Mutations in a minibinder designed against a Ktedonobacter ferredoxin

The target was a ferredoxin from Ktedonobacter, or possibly one domain of it.

Target sequence: MHEPIIESHLQQYTQACNYCHAVCEQTLHYCLHKGGRLLQGDCVQALIDCSQICQLTQDLTLRQSPLQERARDLCAEACHRCTQTCQQFQEDAQMHACANMCQQCATACQ

Starting binder sequence: SKEARREVIRLLRKIRKVLKKILKKDSPKDRKELKKLAREAFDIFNESMDELSGLSFEANFFAAQIVNVPKEDVSEKIEEADKLLEEFKKEN

Folding the sequences together gives this model.
Amino acid sequence: MHEPIIESHLQQYTQACNYCHAVCEQTLHYCLHKGGRLLQGDCVQALIDCSQICQLTQDLTLRQSPLQERARDLCAEACHRCTQTCQQFQEDAQMHACANMCQQCATACQ
Amino acid sequence: SKEARREVIRLLRKIRKVLKKILKKDSPKDRKELKKLAREAFDIFNESMDELSGLSFEANFFAAQIVNVPKEDVSEKIEEADKLLEEFKKEN
């Protein structure tokens, strides 16, 4: 039996979610070690939510779950929120990179 | 679009050059330049997203990874830049 064929559009969803998840985790680590204003307000919470929801969405998409479309909608919302919170710190190169990646993921999930 | 692809290649080459400098001697000046180039790359990759789809995500992820890359990982990032350059050159 040949290996299962994964549809190319599913690969784009999972690739976007995978990259956004990784950048959110790295940015969370960065925020926790840099401290200060990066630990205030919604930023840390948005990063955690986006990271977890991106991972969930990737898993559901890979399994072709009937829940995958709802998960992508939630992921787009979480990524949009994360983009906005990271943009508050746009002069910080890591936060700018995270906002950019989250924006790309939100667009991909819509 | 061909212009956008050409600009991506130009930026990846610049990033690669700065990474090689950092590999030899990690300096704050080169780190600042690397961050500046990553920011420029995000703008260009985002403008090219529809045309470059899969490569755009990969290139954006690469740019995000180099912003605070540890020195011990710089060699790996140089190899990734080479891979991206070859992929963008093939995608005329």
């Amino acid at each position: 039996m040949h290996e299962p064929i994964i549809e190319s559009h599913l690969q784009q969803y999972t690739q976007a979610c995978n990259y956004c998840h990784a950048v959110c985790e790295q940015t969370l680590h960065y925020c926790l070690h840099k401290g200060g204003r990066l630990l205030q307000g919604d930023c840390v919470q948005a990063l955690i939510d986006c990271s977890q929801i991106c991972q969930l969405t990737q898993d559901l998409t890979l399994r072709q779950s009937p829940l995958q479309e709802r998960a992508r909608d939630l992921c787009a919302e979480a990524c949009h929120r994360c983009t906005q919170t990271c943009q508050q710190f746009q002069e910080d190169a890591q936060m700018h990179a995270c906002a950019n990646m989250c924006q790309q993921c939100a667009t991909a999930c819509q | 679009s061909k212009e956008a692809r050409r600009e991506v290649i130009r930026l990846l080459r610049k990033i690669r050059k700065v990474l090689k400098k950092i590999l030899k001697k990690d300096s704050p000046k080169d780190r600042k330049e690397l961050k500046k180039l990553a920011r420029e790359a995000f703008d260009i990759f985002n403008e090219s997203m529809d045309e470059l789809s899969g490569l755009s995500f990969e290139a954006n992820f690469f740019a995000a990874q180099i912003v605070n890359v540890p020195k011990e990982d710089v060699s790996e990032k140089i190899e990734e830049a080479d891979k991206l350059l070859e992929e963008f050159k093939k995608e005329n």

All structures and outcomes described here are predictions from a structural model, and none was verified by measurement.

The first variant had methionine in place of the binder's Phe61, which lay against Tyr19, Ala22, Val23 and Met101 of the target. In the model, this looked like a large step backward. No reliable pose emerged, which suggested that a flexible chain could not replace the broad ring on this hydrophobic patch.

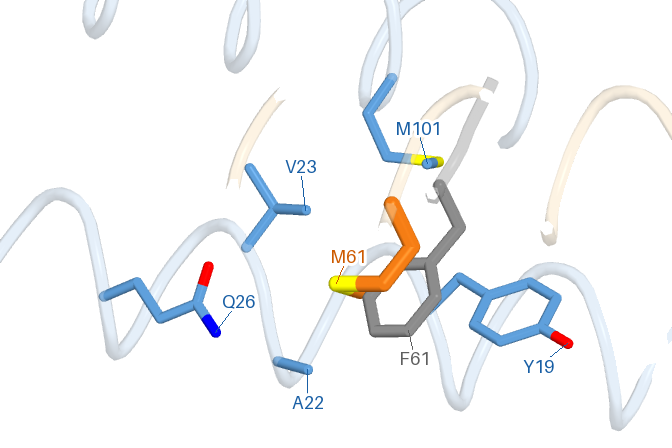
Methionine in place of Phe61 near the target's Tyr19, Ala22, Val23 and Met101, with the old side chain gray, the new one orange and target residues blue. These views use one predicted model apiece and draw its polar contacts as dashes; only those that persist from model to model count as bonds in the text.

Isoleucine was tried in place of the binder's Asn46, a hydrogen-bonding partner of the target's Asn100 and Gln104. The prediction was a much worse binder. Isoleucine rested against target Asn100 and Gln103, and the binder's Asn60 also lost its bond to Asn100. A nonpolar side chain probably left these amides unsatisfied.

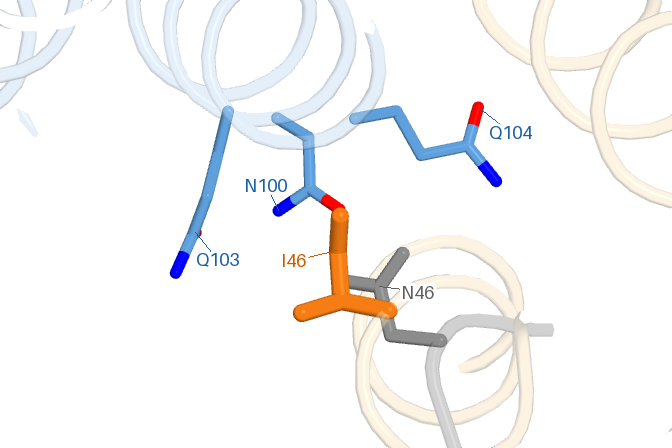
Isoleucine in place of Asn46, with the target's Asn100, Gln103 and Gln104.

The next mutation put leucine in place of the binder's Phe57, which touched target Ala16, Tyr19, Gln104 and Ala108. It produced tighter predicted binding and became the incumbent, the best design so far. Leucine kept Ala16 and Tyr19, gave up the other two and reached the target's Gln15. A smaller aliphatic group may have fitted this surface more comfortably than a ring.

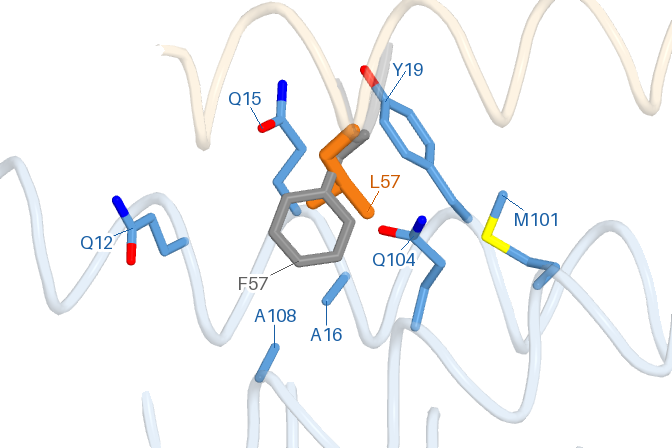
Leucine in place of Phe57, with the target's Gln15, Ala16, Tyr19, Gln104 and Ala108.

Aspartate was placed at binder position 58, where glutamate only grazed the target's Tyr19. Following this mutation, the binder was expected to hold about as tightly as the incumbent, which was retained. Aspartate leaned on Tyr19 and hydrogen-bonded to it and to target Gln15. Such bonds may merely have replaced bonds to water.

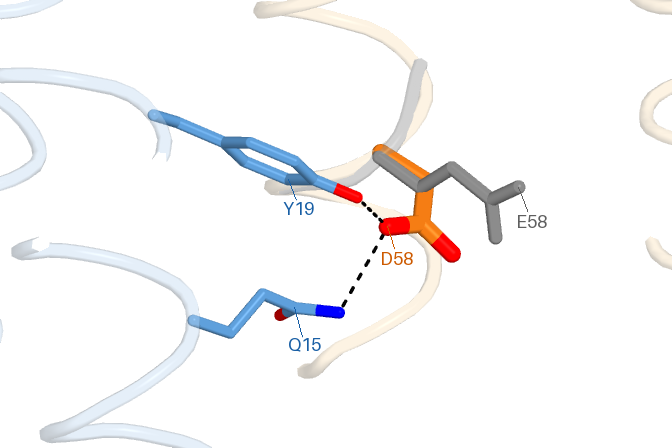
Aspartate in place of Glu58, with the target's Gln15 and Tyr19.

One variant combined lysine in place of Arg39, aspartate in place of Phe42 and leucine in place of Gln65. On the target, Arg39 touched His96 and bonded to the Gln90 backbone, Phe42 covered His96, Ala97 and Asn100, and Gln65 bonded to Gln26. The modelled result looked like a severe setback. No dependable pose was found, and the failure could not be assigned to any single mutation.

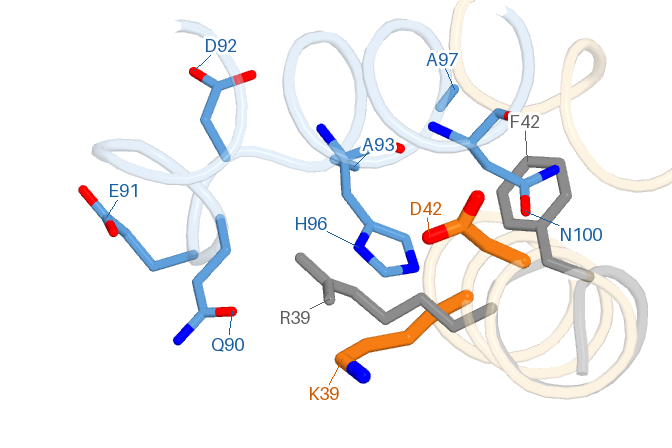
Lysine in place of Arg39 and aspartate in place of Phe42, overlaid on the earlier pose beside the target's Gln90, His96, Ala97 and Asn100.

Asparagine alone was then tried in place of the binder's Arg39, the neighbor of target Gln90 and His96. This was predicted to be a neutral change and was not kept. Asparagine lost the backbone bond to Gln90 but lay against His96 and hydrogen-bonded to it, so a short polar group apparently sufficed without the charge.

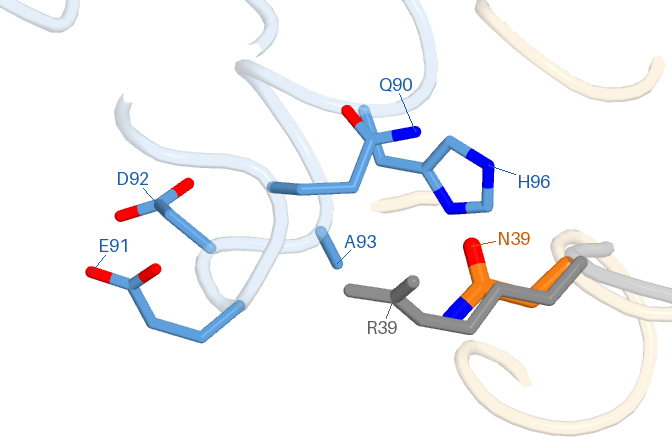
Asparagine in place of Arg39, with the target's Gln90 and His96.

Histidine went in place of the binder's Leu57, which contacted target Gln15, Ala16 and Tyr19. What it produced was weaker predicted binding. Histidine touched the target's Tyr19 and Gln104 but left Gln15 and Ala16, and new contacts from binder Asn60 and Ala64 did not compensate. Like phenylalanine, it seemed to suit the site less well than an aliphatic chain.

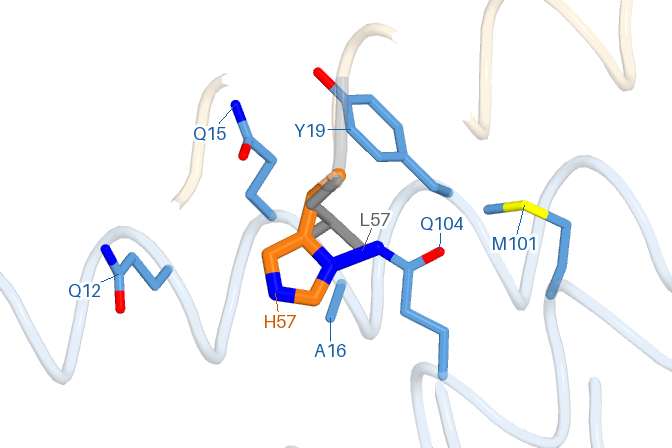
Histidine in place of Leu57, with the target's Gln15, Ala16, Tyr19 and Gln104.

Valine was tested in place of the binder's Ser53, which scarcely reached target Gln12. Afterward, the binder was expected to bind less tightly. Valine did pack against Gln12, and binder Asn60 gained a bond to target Gln104, so the contacts did not explain the decline.

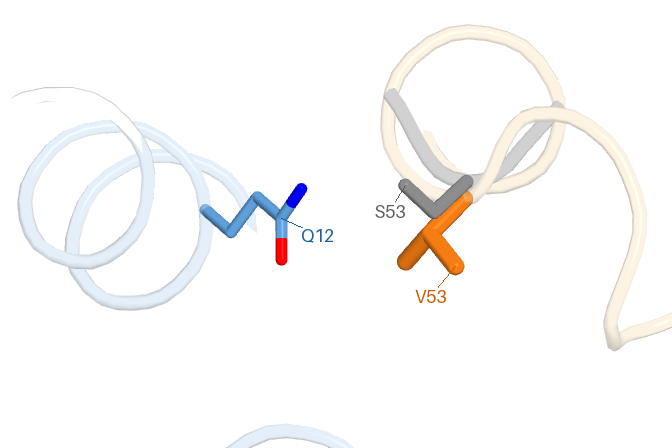
Valine in place of Ser53, with the target's Gln12.

Another variant had asparagine in place of the binder's Gln65, which hydrogen-bonded to target Gln26. Computationally, it looked like a step backward. The bond survived, although the shorter side chain may have made it with poorer geometry.

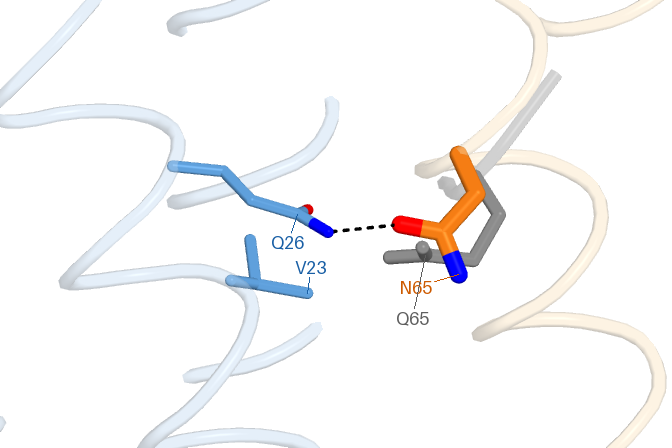
Asparagine in place of Gln65, with the target's Val23 and Gln26.

Tyrosine was put in place of the binder's Asn46, still bonded to target Asn100 and Gln104. The model indicated a far poorer binder. Tyrosine contacted only the target's Gln103, and added packing by binder Met49 and Leu57 did not rescue it. Together with the isoleucine result, this suggested a preference for a compact polar residue among these amides.

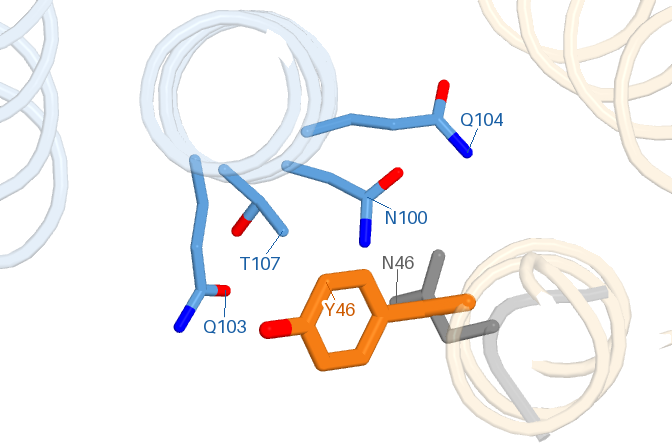
Tyrosine in place of Asn46, with the target's Asn100, Gln103 and Gln104.

Serine was tried in place of the binder's Phe61, the ring spanning target Tyr19, Ala22, Val23 and Met101. The mutation produced much weaker computed binding. Serine reached only Tyr19, and although some neighbors gained contacts, binder Leu57 lost target Gln15 and binder Gln65 lost target Gln26. As with methionine, the likely cause was the missing broad hydrophobic face.

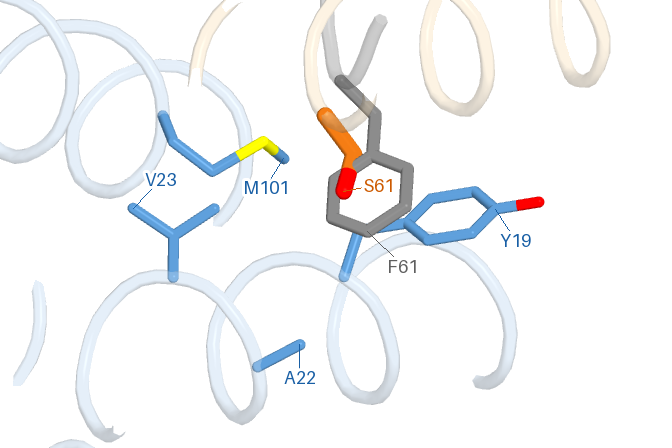
Serine in place of Phe61, with the target's Tyr19, Ala22, Val23 and Met101.

Tyrosine was next introduced in place of the binder's Val67, which sat against target Ala93. With this mutation, the binder was predicted to hold far less tightly. The ring touched both Ala93 and Ala97, but binder Lys35 lost Ala93 and binder Asn60 lost its bond to target Asn100. Its bulk probably disturbed a close fit between helices.

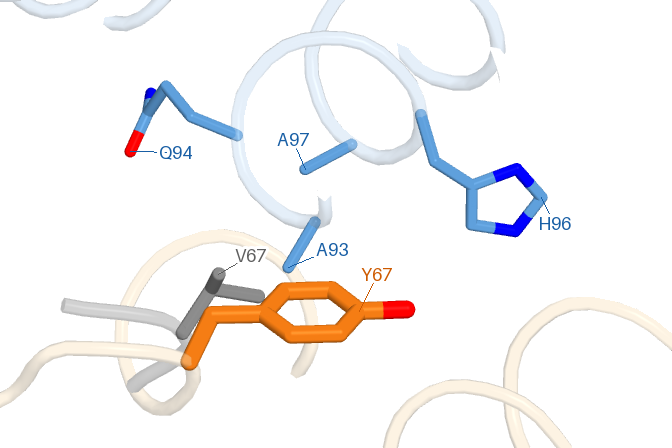
Tyrosine in place of Val67, with the target's Ala93 and Ala97.

A further variant had serine in place of the binder's Gly54, which only brushed target Gln12 and Gln15. In the model it looked like an improvement, and it became the incumbent, carrying Leu57 with it. Serine hydrogen-bonded to Gln15 through both backbone and side chain. Binder Glu51 and Leu57 picked up contacts with target Gln104, while binder Asn46 lost its bond there. The hydroxyl plausibly anchored this end of the third helix, and serine also favors a helix more than glycine does.

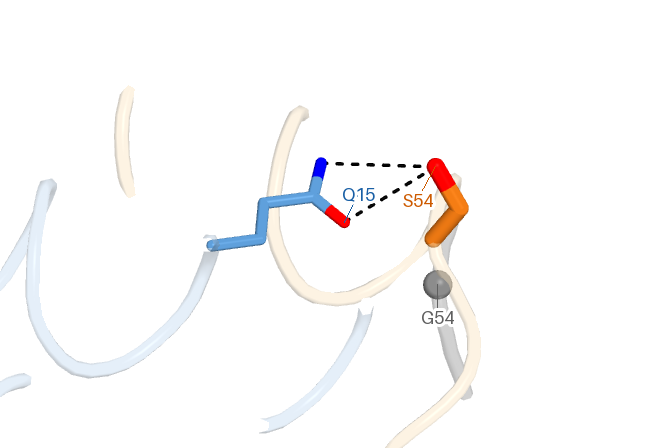
Serine in place of Gly54, with the target's Gln15.

Isoleucine was tested in place of the binder's Arg39, which now hydrogen-bonded to target His96 as well as the Gln90 backbone. The prediction was a worse binder. Isoleucine packed against the target's Ala93 and His96, and the recent contacts of binder Glu51 and Leu57 disappeared. Since asparagine had been tolerated, the cost may have come from offering no hydrogen bond at all.

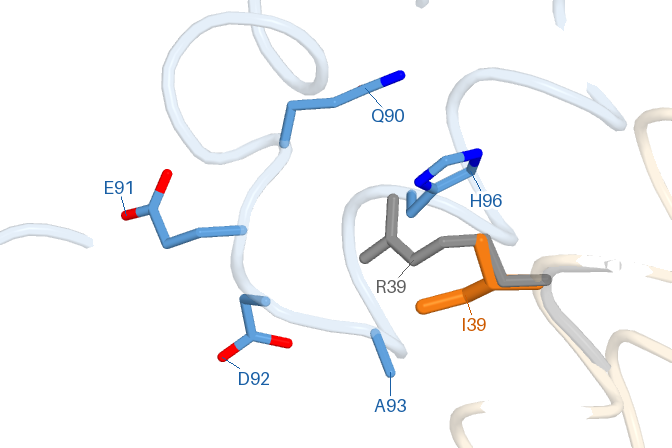
Isoleucine in place of Arg39, with the target's Gln90, Ala93 and His96.

Isoleucine in place of Arg39 was then combined with serine in place of Phe42 and proline in place of Ser53. On the target, the arginine bonded to Gln90 and His96, the phenylalanine covered His96, Ala97 and Asn100, and the serine barely met Gln12. The combination produced tighter predicted binding and became the incumbent. Ile39 lay across target Ala93, His96 and Ala97, Ser42 bonded to Asn100, and Pro53 rested on Gln12. Binder Asp43 gained bonds to target His96 and Asn100, while binder Asn46 traded its Asn100 bond for packing and Glu51 lost its contacts. Removing the ring may have let Asp43 supply the polar partner that isoleucine could not, but no single mutation could be credited.

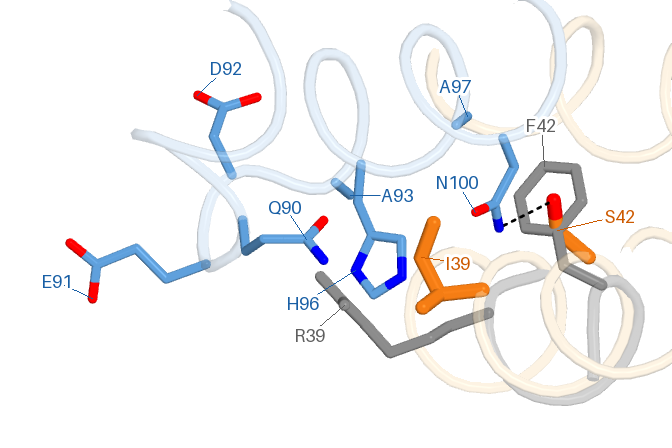
Isoleucine in place of Arg39 and serine in place of Phe42, with the target's Ala93, His96, Ala97 and Asn100.

Another combination put valine in place of Lys35, tyrosine in place of Asn60 and methionine in place of Phe61. On the target, Lys35 touched Ala93, Asn60 bonded to Gln104 and the Asn100 backbone, and Phe61 covered Tyr19, Ala22 and Val23. Following these mutations, the binder was expected to bind far less tightly. No credible pose was obtained. Methionine had already failed alone and might have been enough, leaving the other two mutations unjudged.

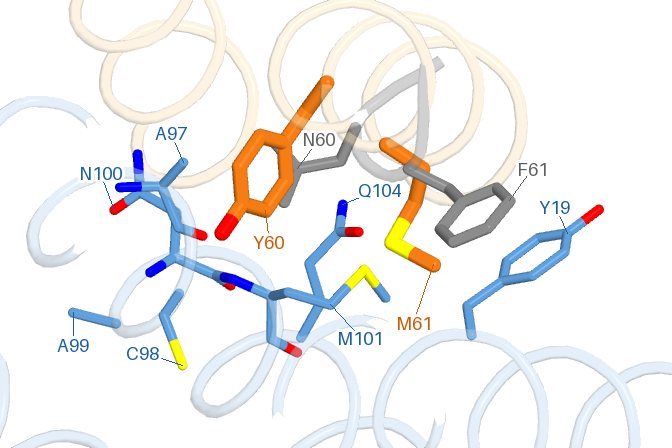
Tyrosine in place of Asn60 and methionine in place of Phe61, overlaid on the earlier pose beside the target's Tyr19, Asn100, Met101 and Gln104.

The best design overall carried Ile39, Ser42, Pro53, Ser54 and Leu57. It was predicted to bind far better than the starting design, with a confidently modelled interface.

Final binder sequence: SKEARREVIRLLRKIRKVLKKILKKDSPKDRKELKKLAIEASDIFNESMDELPSLSLEANFFAAQIVNVPKEDVSEKIEEADKLLEEFKKEN

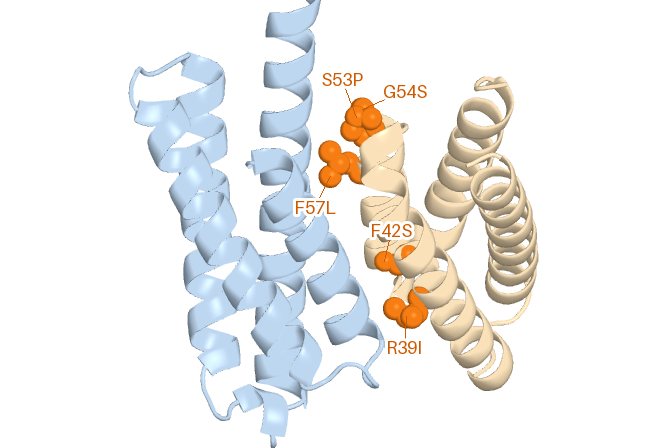
The final complex, with the target pale blue, the binder pale orange and side chains that differ from the start as orange spheres.

The predictions favored a hydrophobic center bordered by compact polar residues. At the center, they favored phenylalanine at binder position 61, over target Tyr19, Ala22 and Val23, and leucine at 57, beside target Gln15, Ala16 and Tyr19. Around it, they favored serine at binder position 54 for target Gln15, glutamine at 65 for target Gln26, and a small residue such as valine at 67 against target Ala93. The target's His96, Asn100 and Gln104 were served by the binder's Ser42, Asp43, Asn46 and Asn60. Isoleucine at 39 was favored only in company with Ser42 and Pro53.

The model disfavored giving up the ring at binder position 61, placing rings at 46, 57 or 67, making 46 hydrophobic, shortening 65 and putting valine at 53. Added contacts alone did not reliably improve predicted binding.